Interviewer: How does a binder cover exposed strands, where greasy side chains lie beside backbone groups seeking hydrogen bonds, while accommodating the charges around them? That is the problem posed by our target, a nuclear transport factor 2 family protein from Noviherbaspirillum sp.

The target sequence: MACGQVWPASVEVPPVAAPAPAQAEEEEDIPQGGRPVTPEMERKVRDFLERFIDAEKTPEEQAAFFTERADYYDQGYVGREEIRRDVERYMRHWPQRQYELEDISYMSADPESDRIFVSYTLGYRVARGDRSARGKASYGVVIFGLNSDPMVESIREKVAGRKPASNE

The starting minibinder, 66 residues long: QLKFSSPLTNREAIEEAKRILKEKGLSWESLTESQRYYLLVKIFKDWFENFNTFPSSLRDYDDDDE

Structure prediction before any mutation:
Amino acid sequence: MACGQVWPASVEVPPVAAPAPAQAEEEEDIPQGGRPVTPEMERKVRDFLERFIDAEKTPEEQAAFFTERADYYDQGYVGREEIRRDVERYMRHWPQRQYELEDISYMSADPESDRIFVSYTLGYRVARGDRSARGKASYGVVIFGLNSDPMVESIREKVAGRKPASNE
Amino acid sequence: QLKFSSPLTNREAIEEAKRILKEKGLSWESLTESQRYYLLVKIFKDWFENFNTFPSSLRDYDDDDE
């Protein structure tokens, strides 16, 4: 068997004339070949995220979007009951909630593990009584099982541009 | 304050991939499609591990609500 080194690190390989053999594929412009996600997968991810961020769910319904154990924000790996309780507490604190998916800035897939990796931004407006807050939040998520029963396996959040307290 | 700014973009990830490959004497164009997305996933995982989640004003319950 030829020694198939994946990464020949020991050889200085100058760019010779060989780099110009792809005459047939000039229409595709090779530099973008690093996009592992198909348009169909893109649509599925967008549809899933729209459902995931929909504010009209019960805590039970929101928790069901997660795998049985999920890497949940800053709480580490937790179960659905823990997620349900967190969502319930959040919704009691902010009874009025409105979210808008603004941008999906990164997607990649791992075909071996049935996972999609996504970075997106969300516009939010929340309120309770006379207190309110609005702004943008950034998320990273790992979605498992997109083509069967998609669920969030891991999620992180960063809220940018904190609004002043309502007492101002 | 964070190594990668948030959010991550495909452009940033590809730029980081090219930088890594250059250090190894390789080019993005020399990779197969499988090698490219494997590298992009690795870059995401590194970004994700450094992505901090903090309590925000949305989850700050310091008021006397109880």

Designer: Each swap changes that balance. The structures here are predicted, and every verdict on binding is computed from them rather than measured.

Interviewer: In the binder's tail, Phe51 rests on target Ser138, Tyr139 and Arg156 through Lys158, while Asp65 bonds with target His93, Arg128 and Arg131. Would you expect F51Y/D65G to loosen the hold?

Designer: Yes, it is predicted to loosen. The binder shifts, Tyr51 only grazes target Lys158, and Gly65 has no lasting partner. Lost salt bridges or the added hydroxyl could be responsible. The start remains our working design.

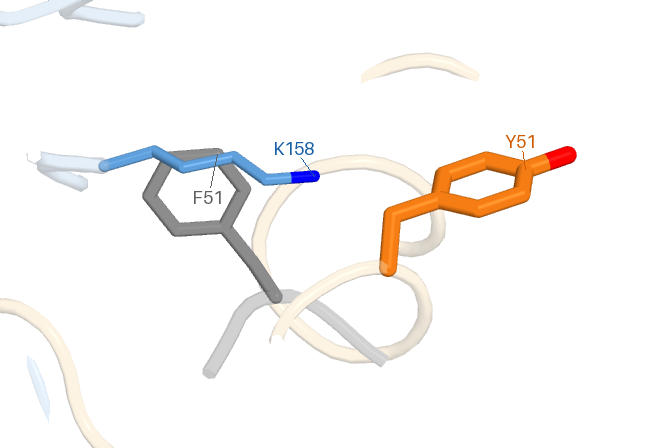
F51Y near target Lys158, with the old binder overlaid on the new pose (old side chain gray, new orange, target blue). Each close-up shows one of several predicted models, with close polar atoms joined by dashes; a bond that most other predictions lack is treated as absent in the text.

Interviewer: Binder Ala13, in the first helix, touches target Tyr106, and loop residue Leu26 touches target Trp7. Is binding lower or higher after A13L/L26M?

Designer: Far lower, by prediction, with no reliable placement. Leucine may crowd Tyr106, although neither swap is tested alone.

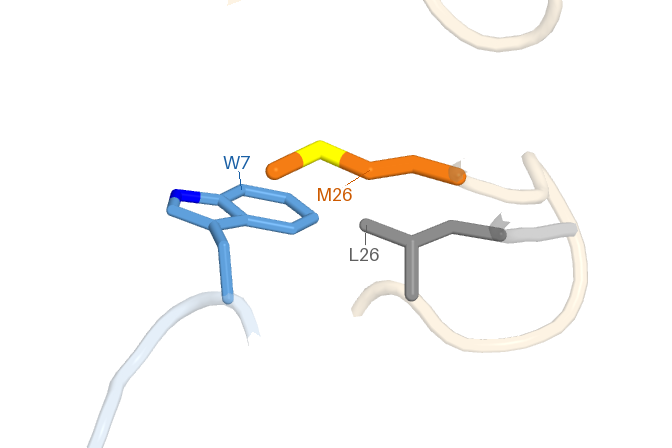
L26M beside target Trp7, overlaid on the earlier pose.

Interviewer: Binder Phe48, in the second helix, covers target Gly140 and Ser154 through Arg156; the tail's Tyr61 meets target Arg89, Tyr90 and His93. Rate F48M/Y61I as positive, negative or null for affinity.

Designer: Negative, the prediction says. Met48 keeps those neighbors, while Ile61 settles against target His93 and Trp94. Flat rings may fit these surfaces better.

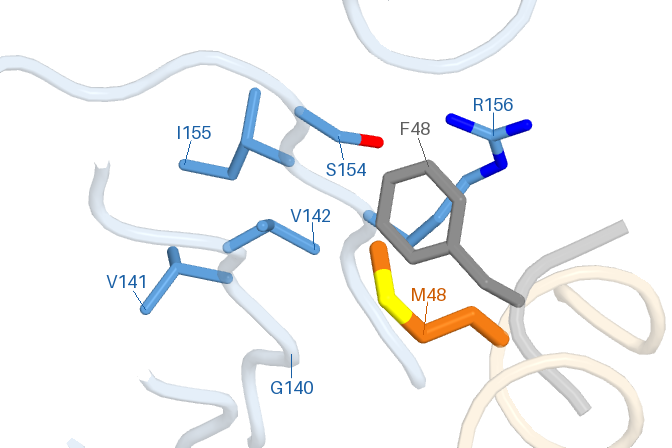
F48M among target Gly140, Ser154, Ile155 and Arg156.

Interviewer: Binder loop residue Ser5 has no regular partner, and Leu26 lies against target Trp7. Should S5D/L26K loosen the grip?

Designer: No, the modelled grip tightens, and this becomes the working design. In a shifted pose, Lys26 forms a salt bridge with target Asp29 and leans on Ile30, while Asp5 brushes target Lys158. Lysine plausibly suits that acidic loop, though either swap could contribute.

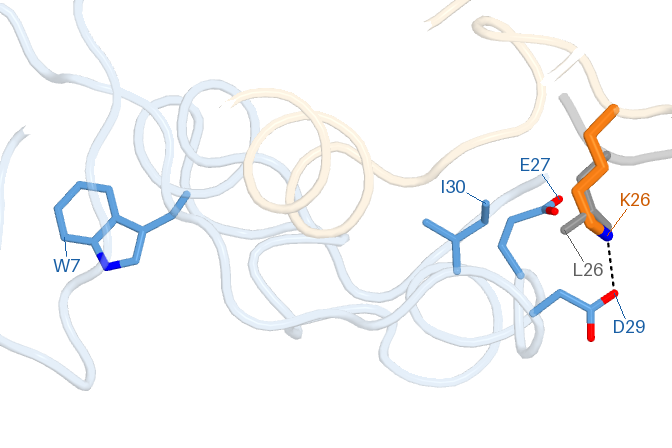
L26K with target Trp7, Glu27, Asp29 and Ile30.

Interviewer: The backbone of binder Asp60 bonds to target Arg162, and Tyr61 still meets target Arg89, Tyr90 and His93. Is binding lower or higher with D60A/Y61G?

Designer: Neither; predicted binding is essentially unchanged, so the working design stays. Gly61 makes only glancing contacts, but Ala60 touches target Tyr124 and bonds through its backbone to Tyr90 and Glu157, perhaps compensating.

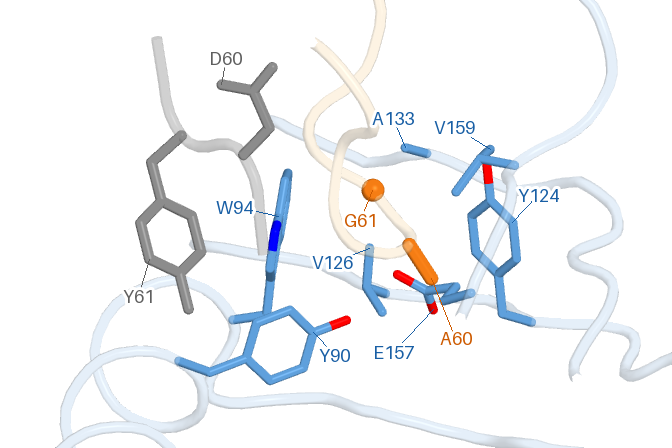
D60A/Y61G near target Tyr90, Trp94, Tyr124 and Glu157, with the old binder superimposed.

Interviewer: Binder loop residue Leu8 touches target Tyr106, its backbone bonding to Ser105 and Ser119; the tail's Asp63 is unengaged. How do you rate L8K/D63T?

Designer: Strongly negative in the prediction, with no convincing pose. Putting a charge against the strands may be costly.

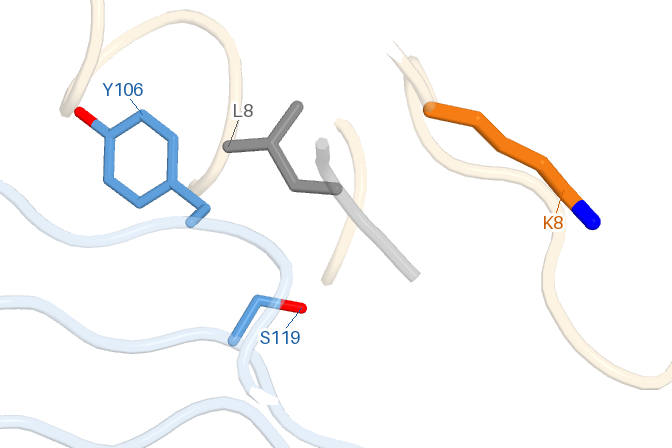
L8K near target Tyr106 and Ser119, overlaid on the earlier pose.

Interviewer: Binder Asn10, in the first helix, touches target Tyr106 and bonds to the backbone of Ser105 and Met107. The tail's Asn52 bonds to target Arg156. Would N10E/N52K weaken the hold?

Designer: No, the computed hold strengthens, and both swaps join the working design. Glu10 retains only the Tyr106 contact; Lys52's backbone bonds to target Lys158, though its charge approaches Arg156. That hardly explains the gain, which may come from a shift bringing binder Ser34 to target Gln32 and binder Tyr38 to target Pro111.

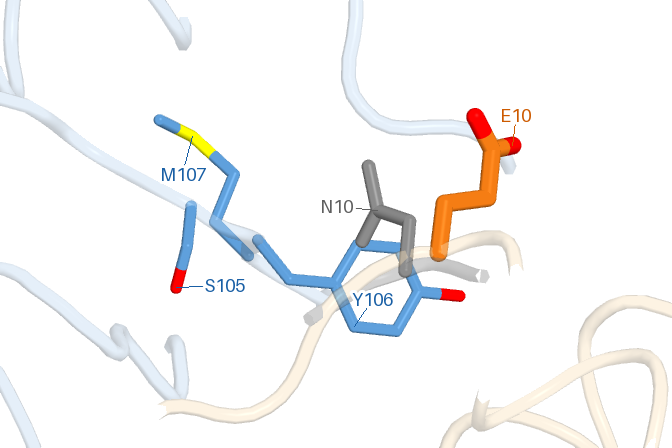
N10E with target Ser105, Tyr106 and Met107.

Interviewer: Binder Leu40, in the second helix, skims target Tyr106 and Ser108, while Tyr61 rests on the target helix around Tyr90. Does binding fall or rise with L40G/Y61G?

Designer: It is predicted to fall. Gly40's backbone bonds to Tyr106, but Gly61 scarcely reaches target His93 and Trp94. Since Y61G is tolerated alongside D60A, glycine may be weakening the binder's helix, or Ala60's compensation may be missing.

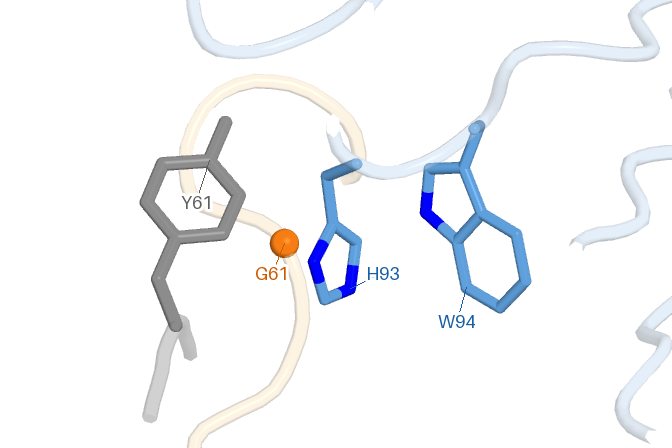
Y61G near target His93 and Trp94, with the old binder superimposed.

Interviewer: Binder Leu8 and Leu40 both neighbor target Tyr106, the latter loosely. What is your rating for L8V/L40F?

Designer: Strongly negative for expected affinity, and no dependable pose emerges. Valine's branching might disturb the backbone bonds, or phenylalanine might crowd the interface.

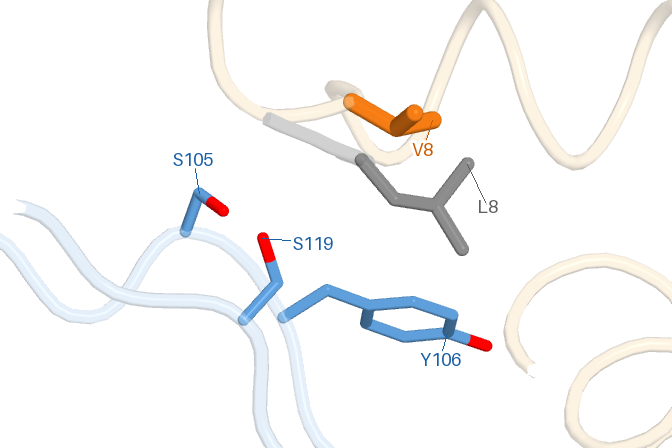
L8V near target Ser105, Tyr106 and Ser119, overlaid on the earlier pose.

Interviewer: Along the helix from lightly engaged Leu40, binder Lys45 pairs with target Asp110 and lies on Phe117. Would L40F/K45D loosen the hold?

Designer: Yes, greatly, as modelled. The binder sits differently, with Phe40 against target Gly33 and Tyr106, and Asp45 paired with target Arg156. Repulsion from Asp110, added bulk or both may displace it.

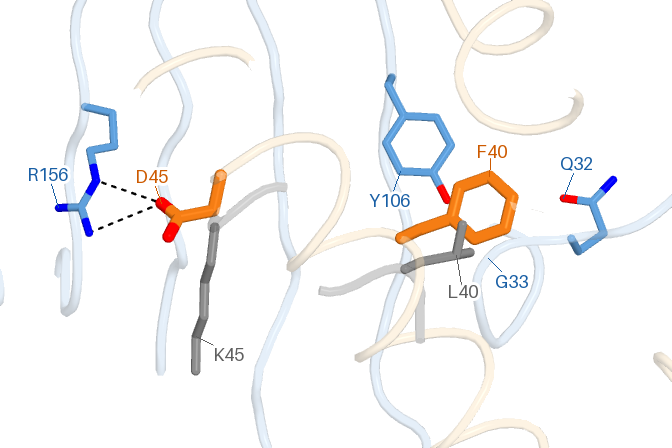
L40F/K45D near target Gly33, Tyr106 and Arg156, with the old binder superimposed.

Interviewer: Binder loop residue Thr9 grazes target Ser105 and Tyr106, and Glu10 leans on that tyrosine. Is binding lower or higher after T9M/E10Q?

Designer: Much lower, by prediction. The placement is too uncertain for contacts to explain why.

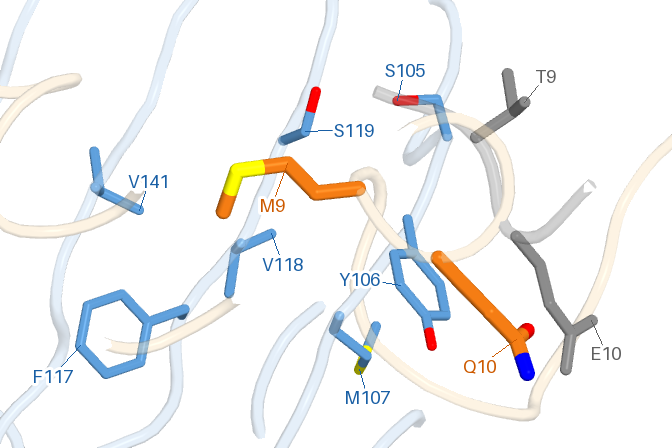
T9M/E10Q near target Ser105, Tyr106 and Met107, overlaid on the earlier pose.

Interviewer: T9M/K24H changes that same threonine and the first helix's Lys24, which has no steady target partner. Positive, negative or null?

Designer: The computed effect is strongly negative, again without a trustworthy pose. Both mutants share T9M, so threonine may be capping the binder's first helix, though neither isolates it.

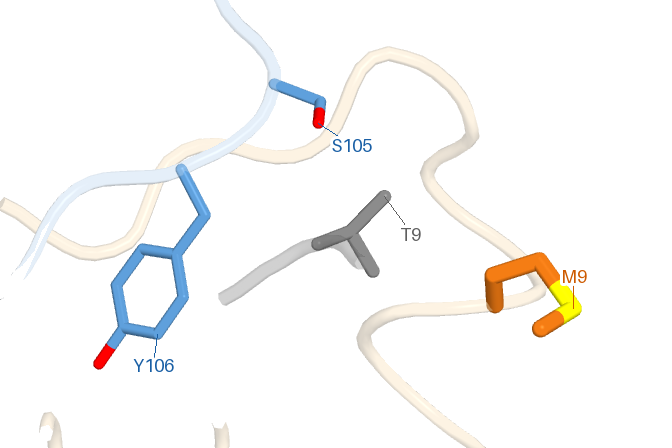
T9M near target Ser105 and Tyr106, overlaid on the earlier pose.

Interviewer: Binder Phe48 now covers a patch including target Phe117 and Gly140 through Val142, while binder Asp60 is unengaged. Do you expect F48E/D60Y to loosen the grip?

Designer: Yes, the predicted grip is far looser, with no settled placement. Burying glutamate on this greasy patch is probably expensive, though Tyr60 may contribute.

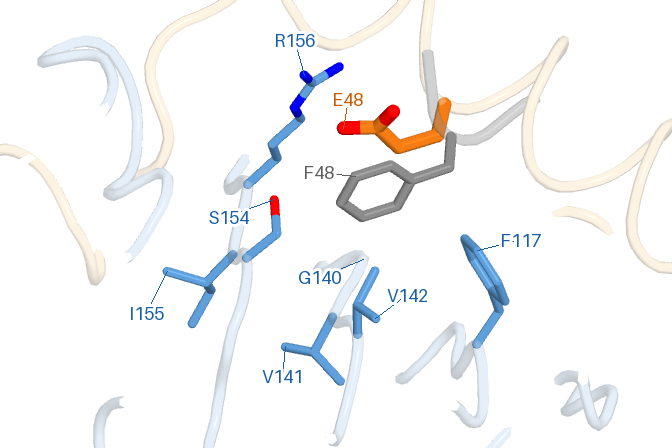
F48E near target Phe117, Gly140 and Val142, overlaid on the earlier pose.

Interviewer: Binder Leu8 holds target Ser105, Tyr106 and Ser119, and Lys26 pairs with target Asp29. Does L8F/K26M lower or raise binding?

Designer: It sharply lowers predicted binding. Phe8 keeps leucine's contacts, while Met26 touches target Ile30 without a salt bridge, and binder Ser34 loses contacts with target Gln32 and Gly33. I suspect the missing charge, but cannot exclude the larger ring.

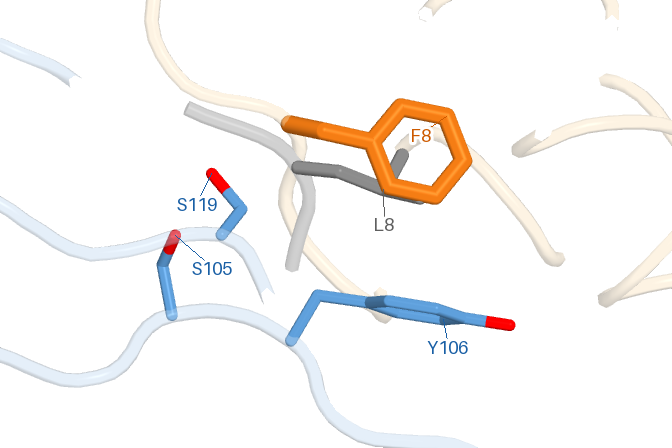
L8F with target Ser105, Tyr106 and Ser119.

Interviewer: In the binder's loops, Pro7 touches target Ser138, and Thr32 hydrogen bonds to target Gln32. How does P7H/T32H rate?

Designer: Strongly negative, as computed. His7 lies against target Ser105 instead, and His32 hardly reaches Gln32. Proline's rigidity and threonine's hydroxyl may both matter.

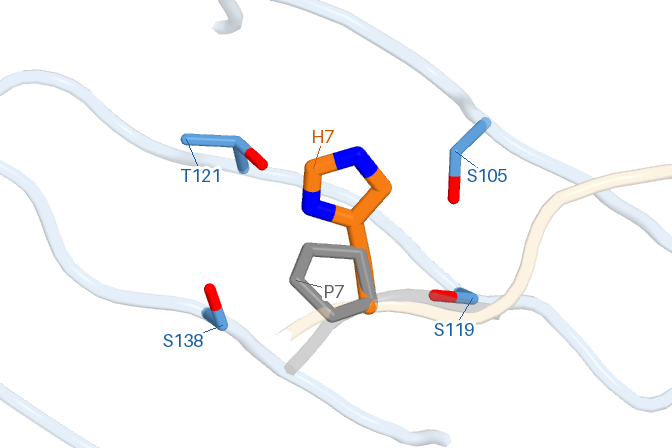
P7H with target Ser105, Ser119, Thr121 and Ser138.

Interviewer: In the binder's second helix, Leu40 skims target Tyr106, and Glu49's backbone bonds to target Arg156. Would L40I/E49P loosen the hold?

Designer: Yes, the modelled hold is much weaker. In a different pose, Ile40 meets Tyr106 and Pro49 meets target Lys158. Proline lacks an amide hydrogen and may distort the helix, though isoleucine's share is unknown.

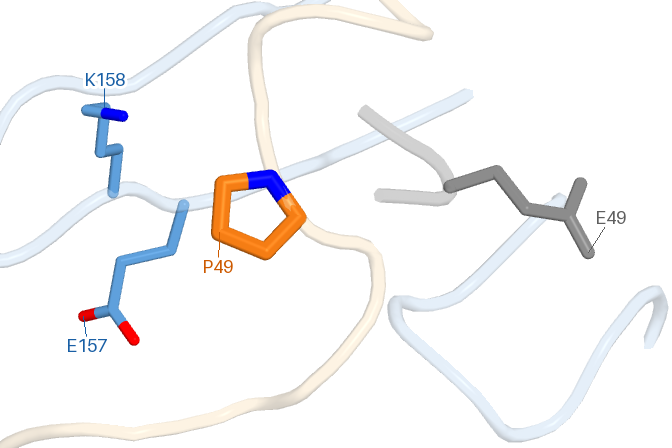
E49P near target Glu157 and Lys158, with the old binder superimposed.

Interviewer: Which design comes out best?

Designer: The one carrying S5D/N10E/L26K/N52K, with a confidently modelled interface and far better predicted binding than the start.

Its sequence: QLKFDSPLTEREAIEEAKRILKEKGKSWESLTESQRYYLLVKIFKDWFENFKTFPSSLRDYDDDDE

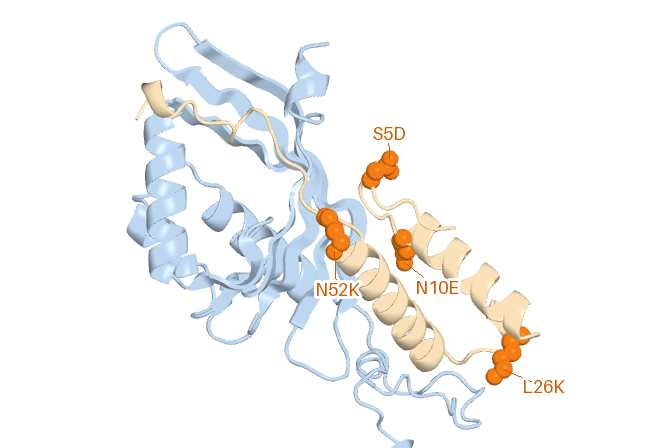
The final complex, target pale blue and binder pale orange, with side chains changed from the start as orange spheres.

Interviewer: What does this target want from a binder?

Designer: The predictions favor aromatic binder residues across the target's strands, namely Phe44, Trp47, Phe48 and Phe51, with Leu8 and small Ala13 against target Tyr106. They favor binder lysines at 26 and 45, facing target Asp29 and Asp110, and Glu10 together with Lys52. Around the target's Gln32 loop, polar binder residues Thr32, Ser34 and Gln35 supply hydrogen bonds.

Because the swaps come in pairs, individual cautions are inferences. Still, the predictions favor keeping the binder's Pro7, Leu8, Thr9 and Leu40, and avoiding acids at 45 or 48 and glycine or proline in its second helix.